# Designing a minibinder for an Arthrobacter HTH domain protein

How can a small protein grip a surface where acidic side chains, which are costly to strip of water, lie beside nonpolar groups and exposed backbone? That is the problem this site on an HTH domain-containing protein from Arthrobacter poses for a 65-residue minibinder.

Target sequence, possibly a single domain of the protein: MPPTEPLELRLSLRPLSEAQEDFLCDEWDAHISRHGKQTFAAVLLAGPALDSFFDLAKSLDGAGIEILSVVQDLVTASEIAERLEVSRQAVNNWCRGTRKAASDFPEPVVLAGAHLWDWGQVVQWARTHLVVNDAVQYPSPDEVAILNGHLASARQHAKGWLTAAVDPSMARKAM

Starting binder: MSRRERSLLDQIQEAARHLRFEFASERERSLWEQARRGELDPDDPEVQRFVRRHGRYIARLLRAR

Predicted starting complex, target first:
């Protein structure tokens, strides 16, 4: 088994009561933030990412906390420079690619207005090109998609099976 | 404030000198700036709440970075 560096997952959640926020912070050491009317939580998980996520999801369901999605940690060029402790000019040069030997710097994942990058991809690139003081692991975009697929599947399955398990005549209607 | 919570307060202040976090609340951003200056008041109920809500995550992140 590889060493257990923590994996950071970021979650979009339905609005939380104060008791639910306390539960997340107390049981999962979560960092809760709000951006506009959206609620987010960052959680540092141990062990295999999928198993740890299902344990998290089960625990939150028991507390009445709905996970809307797993989200990427999206960063601007300025945030990249700040986190990596390099100049903004260095990040700009990496983004241009063609004038430096940084042609494999990750592409932005959002191009409308400001460009945004997935931090996990940036830090993975940085670990092979710089001295990086961040041992935290981050899910790949594919892993985020897989986890979101599980969330969507669980929502659809719960709707169907719950109805069938309670009343067989209602099962025909639920179909 | 408990001994554990006081340790978390100290770690938050250490983290604030080296790390940056975004907080949605203007009050939380103000507390973070106070932390950067080592000025968090351990007897202030808002500081105590801030420490309870953020301290364990920040402490774990500080150890990992």

All structures and outcomes here are computed predictions, with no experimental measurements behind them. The binder approaches the target with its third helix and the loop containing positions 20 to 24. Each round makes replacements in the best design so far and is compared with it.

## Round 1

Q: What happens when the binder takes F21L in the loop and Y57R, R60H and L61M in the third helix?

A: The modelled interface deteriorates, and the starting design stays. Originally, binder Tyr57 hydrogen-bonds to target Glu8 and rests against target His31, Ala42 and Leu44, while binder Arg60 engages that leucine and its backbone. Binder Phe21 and Leu61 only graze the target. The variant cannot be placed reliably, and no single replacement can be blamed.

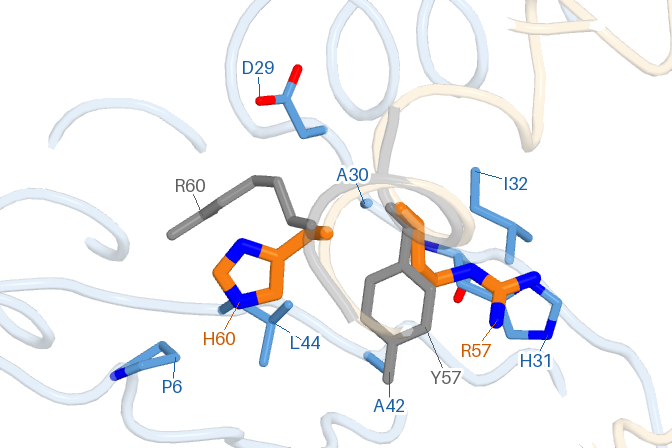
Y57R and R60H overlaid on the earlier pose, with old side chains gray, new ones orange, and target residues including His31, Ala42 and Leu44 blue. Each close-up shows one of several predicted models, with close polar atoms joined by dashes; the text goes by what most predictions agree on, which may be fewer bonds.

## Round 2

Q: How does R65H, at the binder's C-terminus, fare?

A: The modelled interface is essentially unchanged, so the replacement is not kept. Binder Arg65 forms a salt bridge with target Asp134 and a hydrogen bond with target Tyr138, but sits near the like-charged target Arg83. Histidine instead lies against target Asn133 and Asp134, and binder Tyr57 gains contact with target Asp29. Lost attraction and relieved repulsion may roughly cancel.

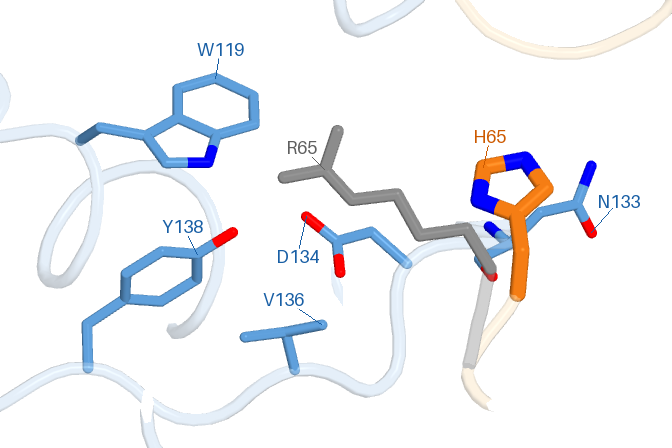
R65H with target Asn133, Asp134 and Tyr138.

## Round 3

Q: What does R53A do in the third helix?

A: The modelled interface deteriorates sharply, and Arg53 stays. This binder arginine forms salt bridges with target Glu21 and Asp22 and lies against target Cys25. Alanine has neither the charge nor the reach, and no dependable pose emerges. Since it is the only change, the result suggests that Arg53 anchors the binder to the target's acidic helix.

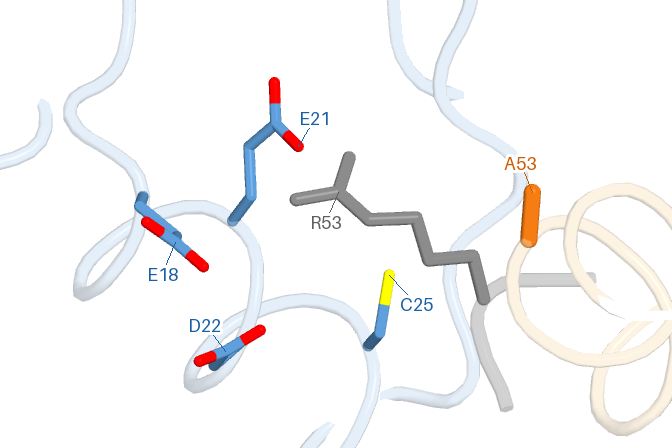
R53A with target Glu18, Glu21, Asp22 and Cys25.

## Round 4

Q: What follows from H18F in the first helix together with L61Y in the third?

A: The modelled interface improves greatly, making this the best design so far. Binder Leu61 only brushes target Leu44 and Val136, whereas tyrosine packs against both and hydrogen-bonds to target Tyr138. Elsewhere, binder His54 meets target His31, and binder Arg65 loses its links to target Asp134 and Tyr138. Better filling at position 61 is a plausible explanation. Binder position 18 makes no lasting target contact before or after, but its contribution cannot be separated out.

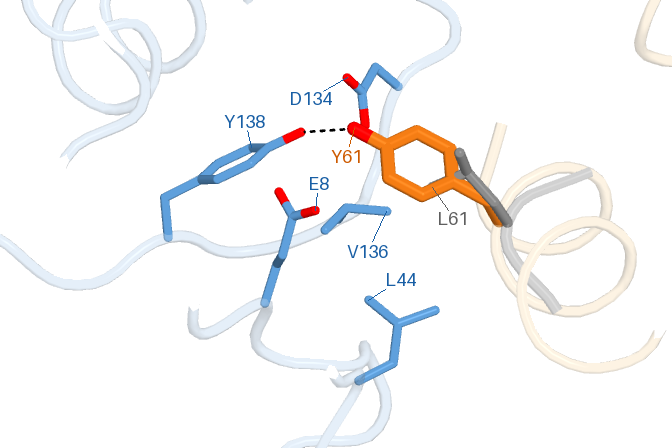
L61Y with target Leu44, Val136 and Tyr138.

## Round 5

Q: What is the effect of Y57R by itself?

A: A large deterioration of the modelled interface follows, and Tyr57 is retained. The binder's tyrosine offers a hydrogen bond to target Glu8 and a flat ring to target His31, Ala42 and Leu44. Arginine could in principle pair with the glutamate, yet the pose becomes uncertain. A flexible, charged side chain probably suits this partly nonpolar patch poorly.

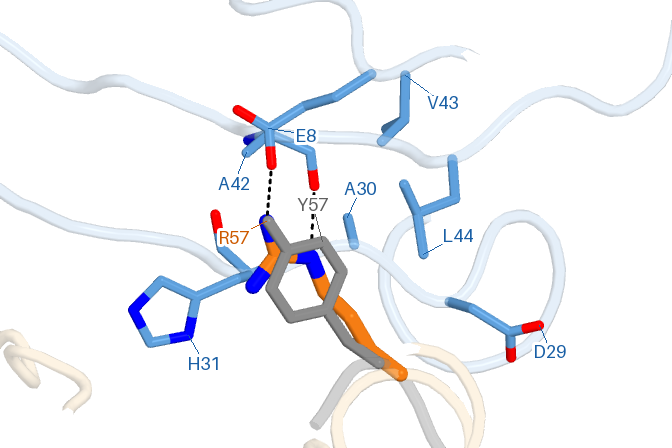
Y57R with target Glu8, His31, Ala42 and Leu44.

## Round 6

Q: How does the design respond to Y61E, near the end of the third helix?

A: The modelled interface deteriorates badly, so Tyr61 stays. The binder's ring covers target Leu44 and Val136, and the tyrosine hydrogen-bonds to target Tyr138. With glutamate, no convincing pose is found. The likely cost is a negative charge placed against nonpolar side chains, near target Glu8 and Asp134.

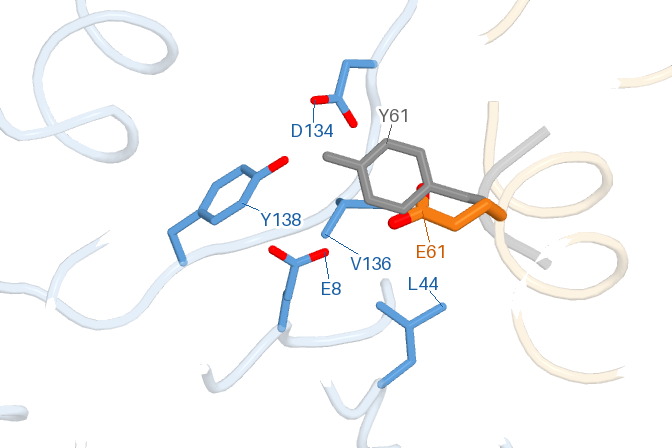
Y61E with target Glu8, Leu44, Asp134, Val136 and Tyr138.

## Round 7

Q: What comes of the neighbouring loop replacements R20Q and F21Y?

A: Together they make the modelled interface deteriorate steeply, and neither is kept. Binder Arg20 has a salt bridge to target Glu82, while glutamine finds no stable partner. Binder Tyr21 preserves phenylalanine's packing on target His31 and adds a hydrogen bond to it, but the binder adopts a different pose. An added hydrogen bond does not guarantee a better interface.

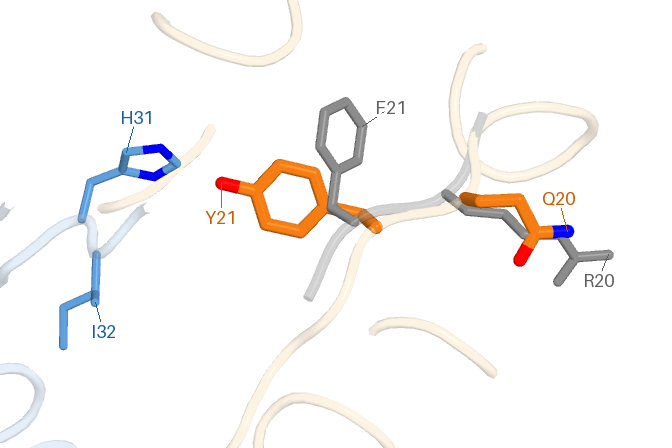
R20Q and F21Y with target His31 and Ile32, the old binder overlaid on the new pose.

## Round 8

Q: Where do R20L in the loop and A64N in the third helix lead?

A: The modelled interface deteriorates substantially, and both are dropped. Binder Leu20 still touches target Glu82 but cannot form a salt bridge. Binder Asn64, like alanine, rests on target Pro6 and makes a backbone hydrogen bond with target Ala135. The lost charge pair is a suspect, as in round 7, though a polar amide beside proline could also be costly.

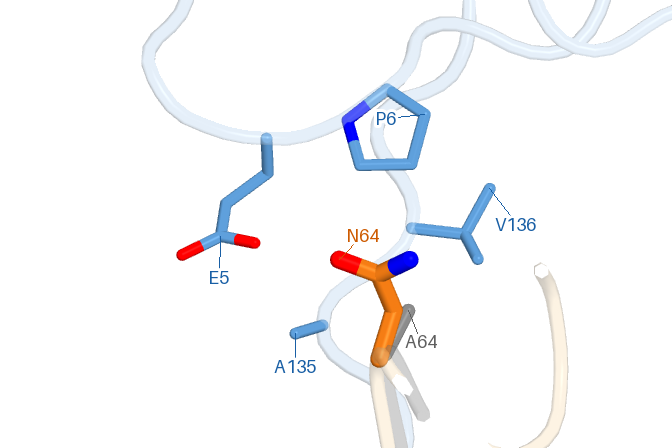
A64N with target Pro6, Ala135 and Val136.

## Round 9

Q: What results from F21H and F23M in the loop, with R56M and A64G in the third helix?

A: The modelled interface deteriorates severely, and the best design so far stands. Binder Phe21 and Phe23 both lean on target His31. Binder Arg56 pairs with target Asp29 and hydrogen-bonds to the backbone of target Cys25, while binder Ala64 touches target Pro6. The variant has no reliable pose. Methionine cannot supply arginine's charge and glycine tends to loosen helices, but the individual effects are unresolved.

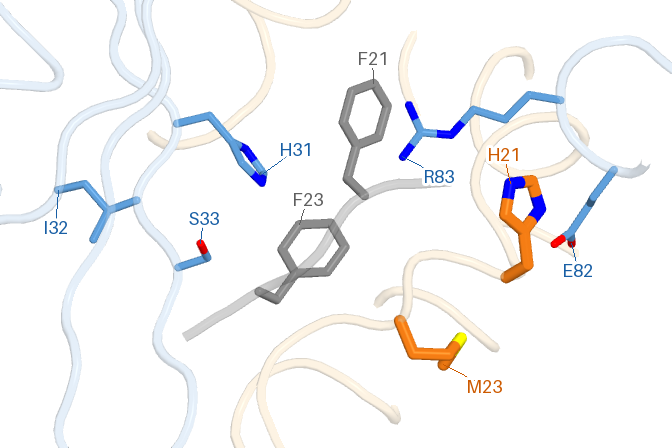
F21H and F23M overlaid on the earlier pose, with target His31, Ile32 and Ser33.

## Round 10

Q: What does F21L do on its own?

A: The modelled interface improves, and Leu21 joins the best design so far. Both phenylalanine and leucine pack against target His31, so the contacts do not explain the gain. Evidently this binder position needs no aromatic ring. The same replacement appeared in round 1, which shows how a useful change can be hidden in an unfavourable combination.

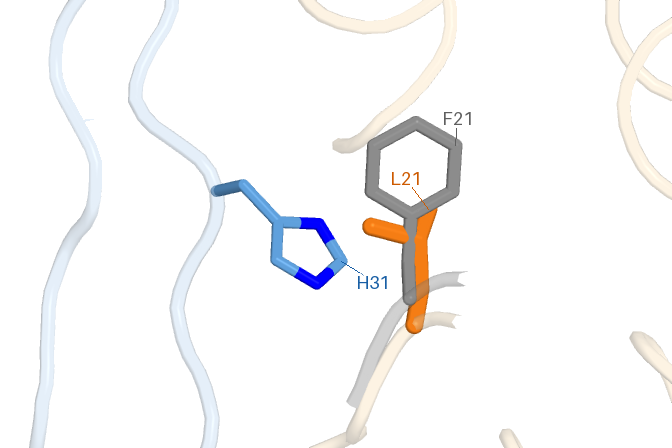
F21L with target His31.

## Round 11

Q: How do A24E in the loop and R56W in the third helix fare together?

A: The outcome is a marked deterioration of the modelled interface, and neither is adopted. Binder Ala24 fits against target Ser33 and Arg34, with a backbone hydrogen bond to the latter. Binder Arg56 forms salt bridges with target Asp26 and Asp29. The variant finds no trustworthy pose. Tryptophan removes a complementary charge and glutamate may crowd the loop, so either could be responsible.

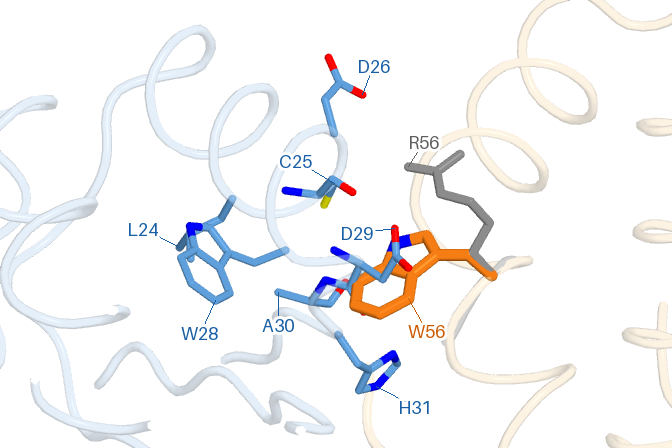
R56W overlaid on the earlier pose, with target Cys25, Asp26 and Asp29.

## Round 12

Q: What happens with E22S in the loop and R60N in the third helix?

A: The modelled interface holds about level, and the pair is not carried forward. Binder position 22 keeps its backbone hydrogen bond to target His31, an interaction that needs no particular side chain. Binder Asn60 gives up arginine's packing and hydrogen bond at target Leu44 and bonds to target Asp29 instead. The new contact may compensate for the old ones.

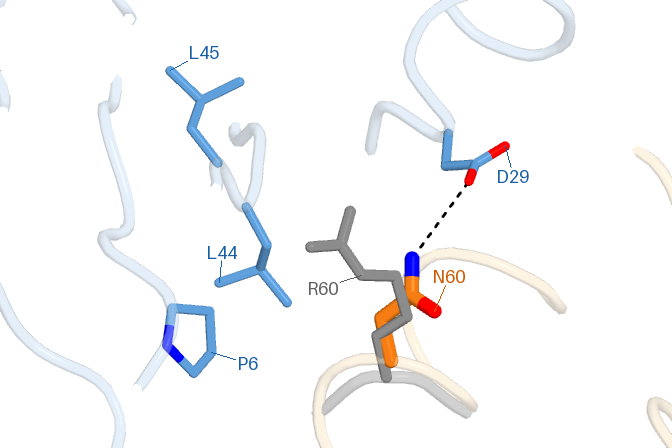
R60N with target Asp29 and Leu44.

## Round 13

Q: What is the result of F23Q and A24Y, side by side in the loop?

A: The modelled interface deteriorates heavily, so both original residues remain. Binder Phe23 packs on target His31, and both it and binder Ala24 make backbone hydrogen bonds with target Arg34. After the replacements, the binder's placement is uncertain. Losing the ring at 23 or adding bulk at 24 could disturb this close approach to the target's strand.

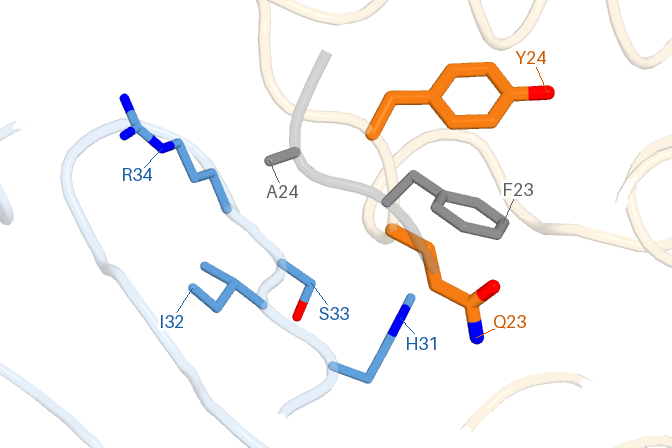
F23Q and A24Y with target His31, Ile32, Ser33 and Arg34.

## Round 14

Q: How does the design respond to L21D in the loop with R60E in the third helix?

A: The modelled interface deteriorates greatly, and both are discarded. Binder Leu21 had packed on target His31, and binder Arg60 on target Leu44. No reliable pose remains. Round 12 suggests that position 60 can manage without a positive charge, but a negative one near target Asp29 may be repelled. Aspartate at 21 also sacrifices a nonpolar surface.

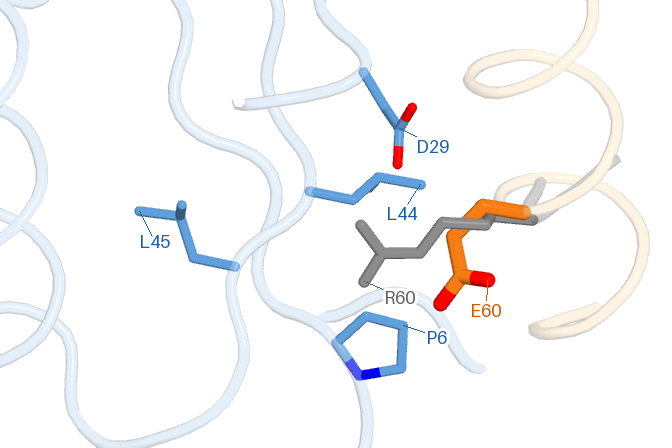
R60E with target Asp29 and Leu44.

## Round 15

Q: What follows when R53V and Y57R are combined in the third helix?

A: A sharp deterioration of the modelled interface leaves the best design so far in place. Valine cannot reproduce the salt bridge from binder Arg53 to target Glu21, and arginine removes the binder ring lying on target His31, Ala42 and Leu44. The pose is unresolved, consistent with rounds 3 and 5. Supplying an arginine one helical turn away does not rescue it.

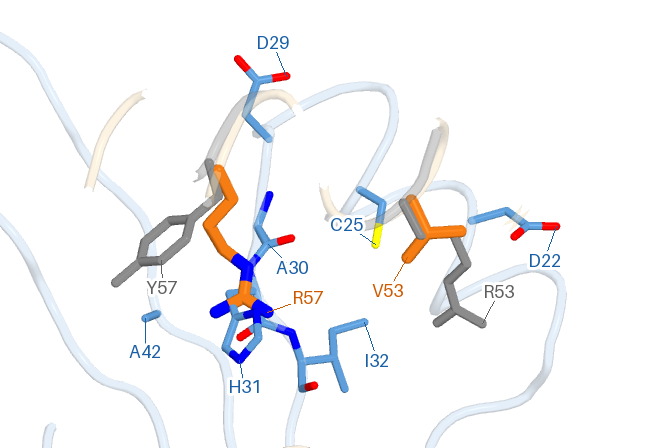
R53V and Y57R overlaid on the earlier pose, with target Asp22, Cys25, His31 and Ala42.

## Round 16

Q: What do L21N in the loop and A64I in the third helix produce?

A: The modelled interface deteriorates considerably, and neither is retained. Binder Leu21 had rested on target His31, while binder Ala64 touched target Pro6 and bonded to the backbone of target Ala135. The variant cannot be positioned with confidence. Asparagine may be too polar, or isoleucine, which branches close to the backbone, may fit the helix end awkwardly.

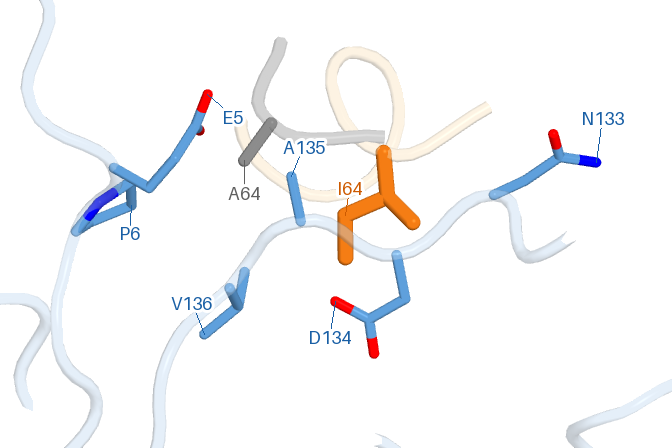
A64I overlaid on the earlier pose, with target Pro6, Ala135 and Val136.

## Round 17

Q: What happens with E14R in the first helix and Y61L, A64L and R65H toward the C-terminus?

A: The modelled interface improves, and all four are kept. Binder Leu64 preserves the backbone bond to target Ala135 and extends alanine's packing from target Pro6 to Ala135 and Val136. Binder Tyr61, by now hydrogen-bonded to target Asp134 and Tyr138, gives way to a leucine that only skims the surface. Binder His65 rests on target Asp134, replacing arginine's salt bridge to target Glu85 and contact with target Asn133. Binder position 14 has no lasting target contact in either form. Leu64 may make up for the lost tyrosine, although no variant isolates it.

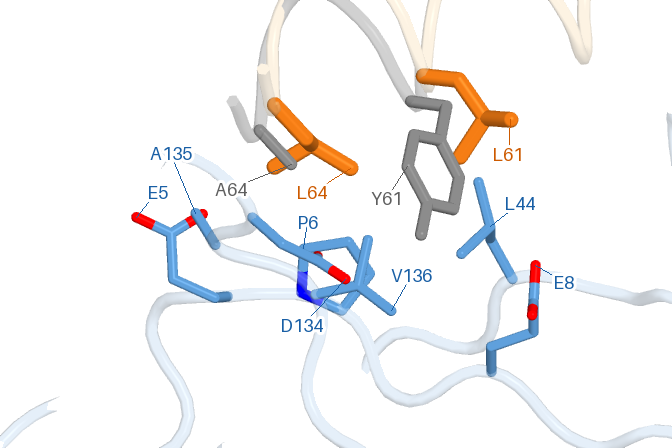
A64L and Y61L with target Pro6, Leu44, Ala135 and Val136.

## What this target wants from a binder

Round 17 gives the best design overall, with a confidently modelled interface greatly improved over the start. It carries E14R, H18F, F21L, A64L and R65H, with position 61 back at leucine.

Final binder: MSRRERSLLDQIQRAARFLRLEFASERERSLWEQARRGELDPDDPEVQRFVRRHGRYIARLLRLH

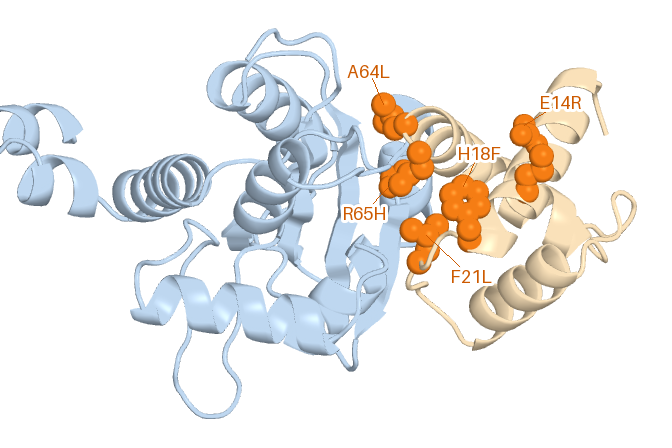
The final complex, with the target pale blue, the binder pale orange and side chains that differ from the start as orange spheres.

The predictions favor arginines facing the target's acidic residues. The clearest case is binder Arg53, at target Glu21 and Asp22. Binder Arg56 pairs with target Asp26 and Asp29, and binder Arg20 with target Glu82, though both were replaced only in combinations. Binder Arg49, which pairs with target Glu18, is untested.

They also favor tyrosine at binder position 57, covering target His31, Ala42 and Leu44 while bonding to Glu8. In the binder's loop, the preferred pattern is Leu21, Phe23 and a small Ala24, with the backbone bonded to target His31 and Arg34. Near target Pro6 and Val136, the better designs have either tyrosine at binder position 61 with alanine at 64, or leucine at both. Binder positions 22, 60 and 65 appear more tolerant.

The predictions argue against shortening binder Arg53, putting arginine at 57 or placing glutamate at 61. On weaker evidence from combined replacements, they also disfavor polar residues at 21, bulk at 24, a negative charge at 60, and loss of the positive charge at 20 or 56.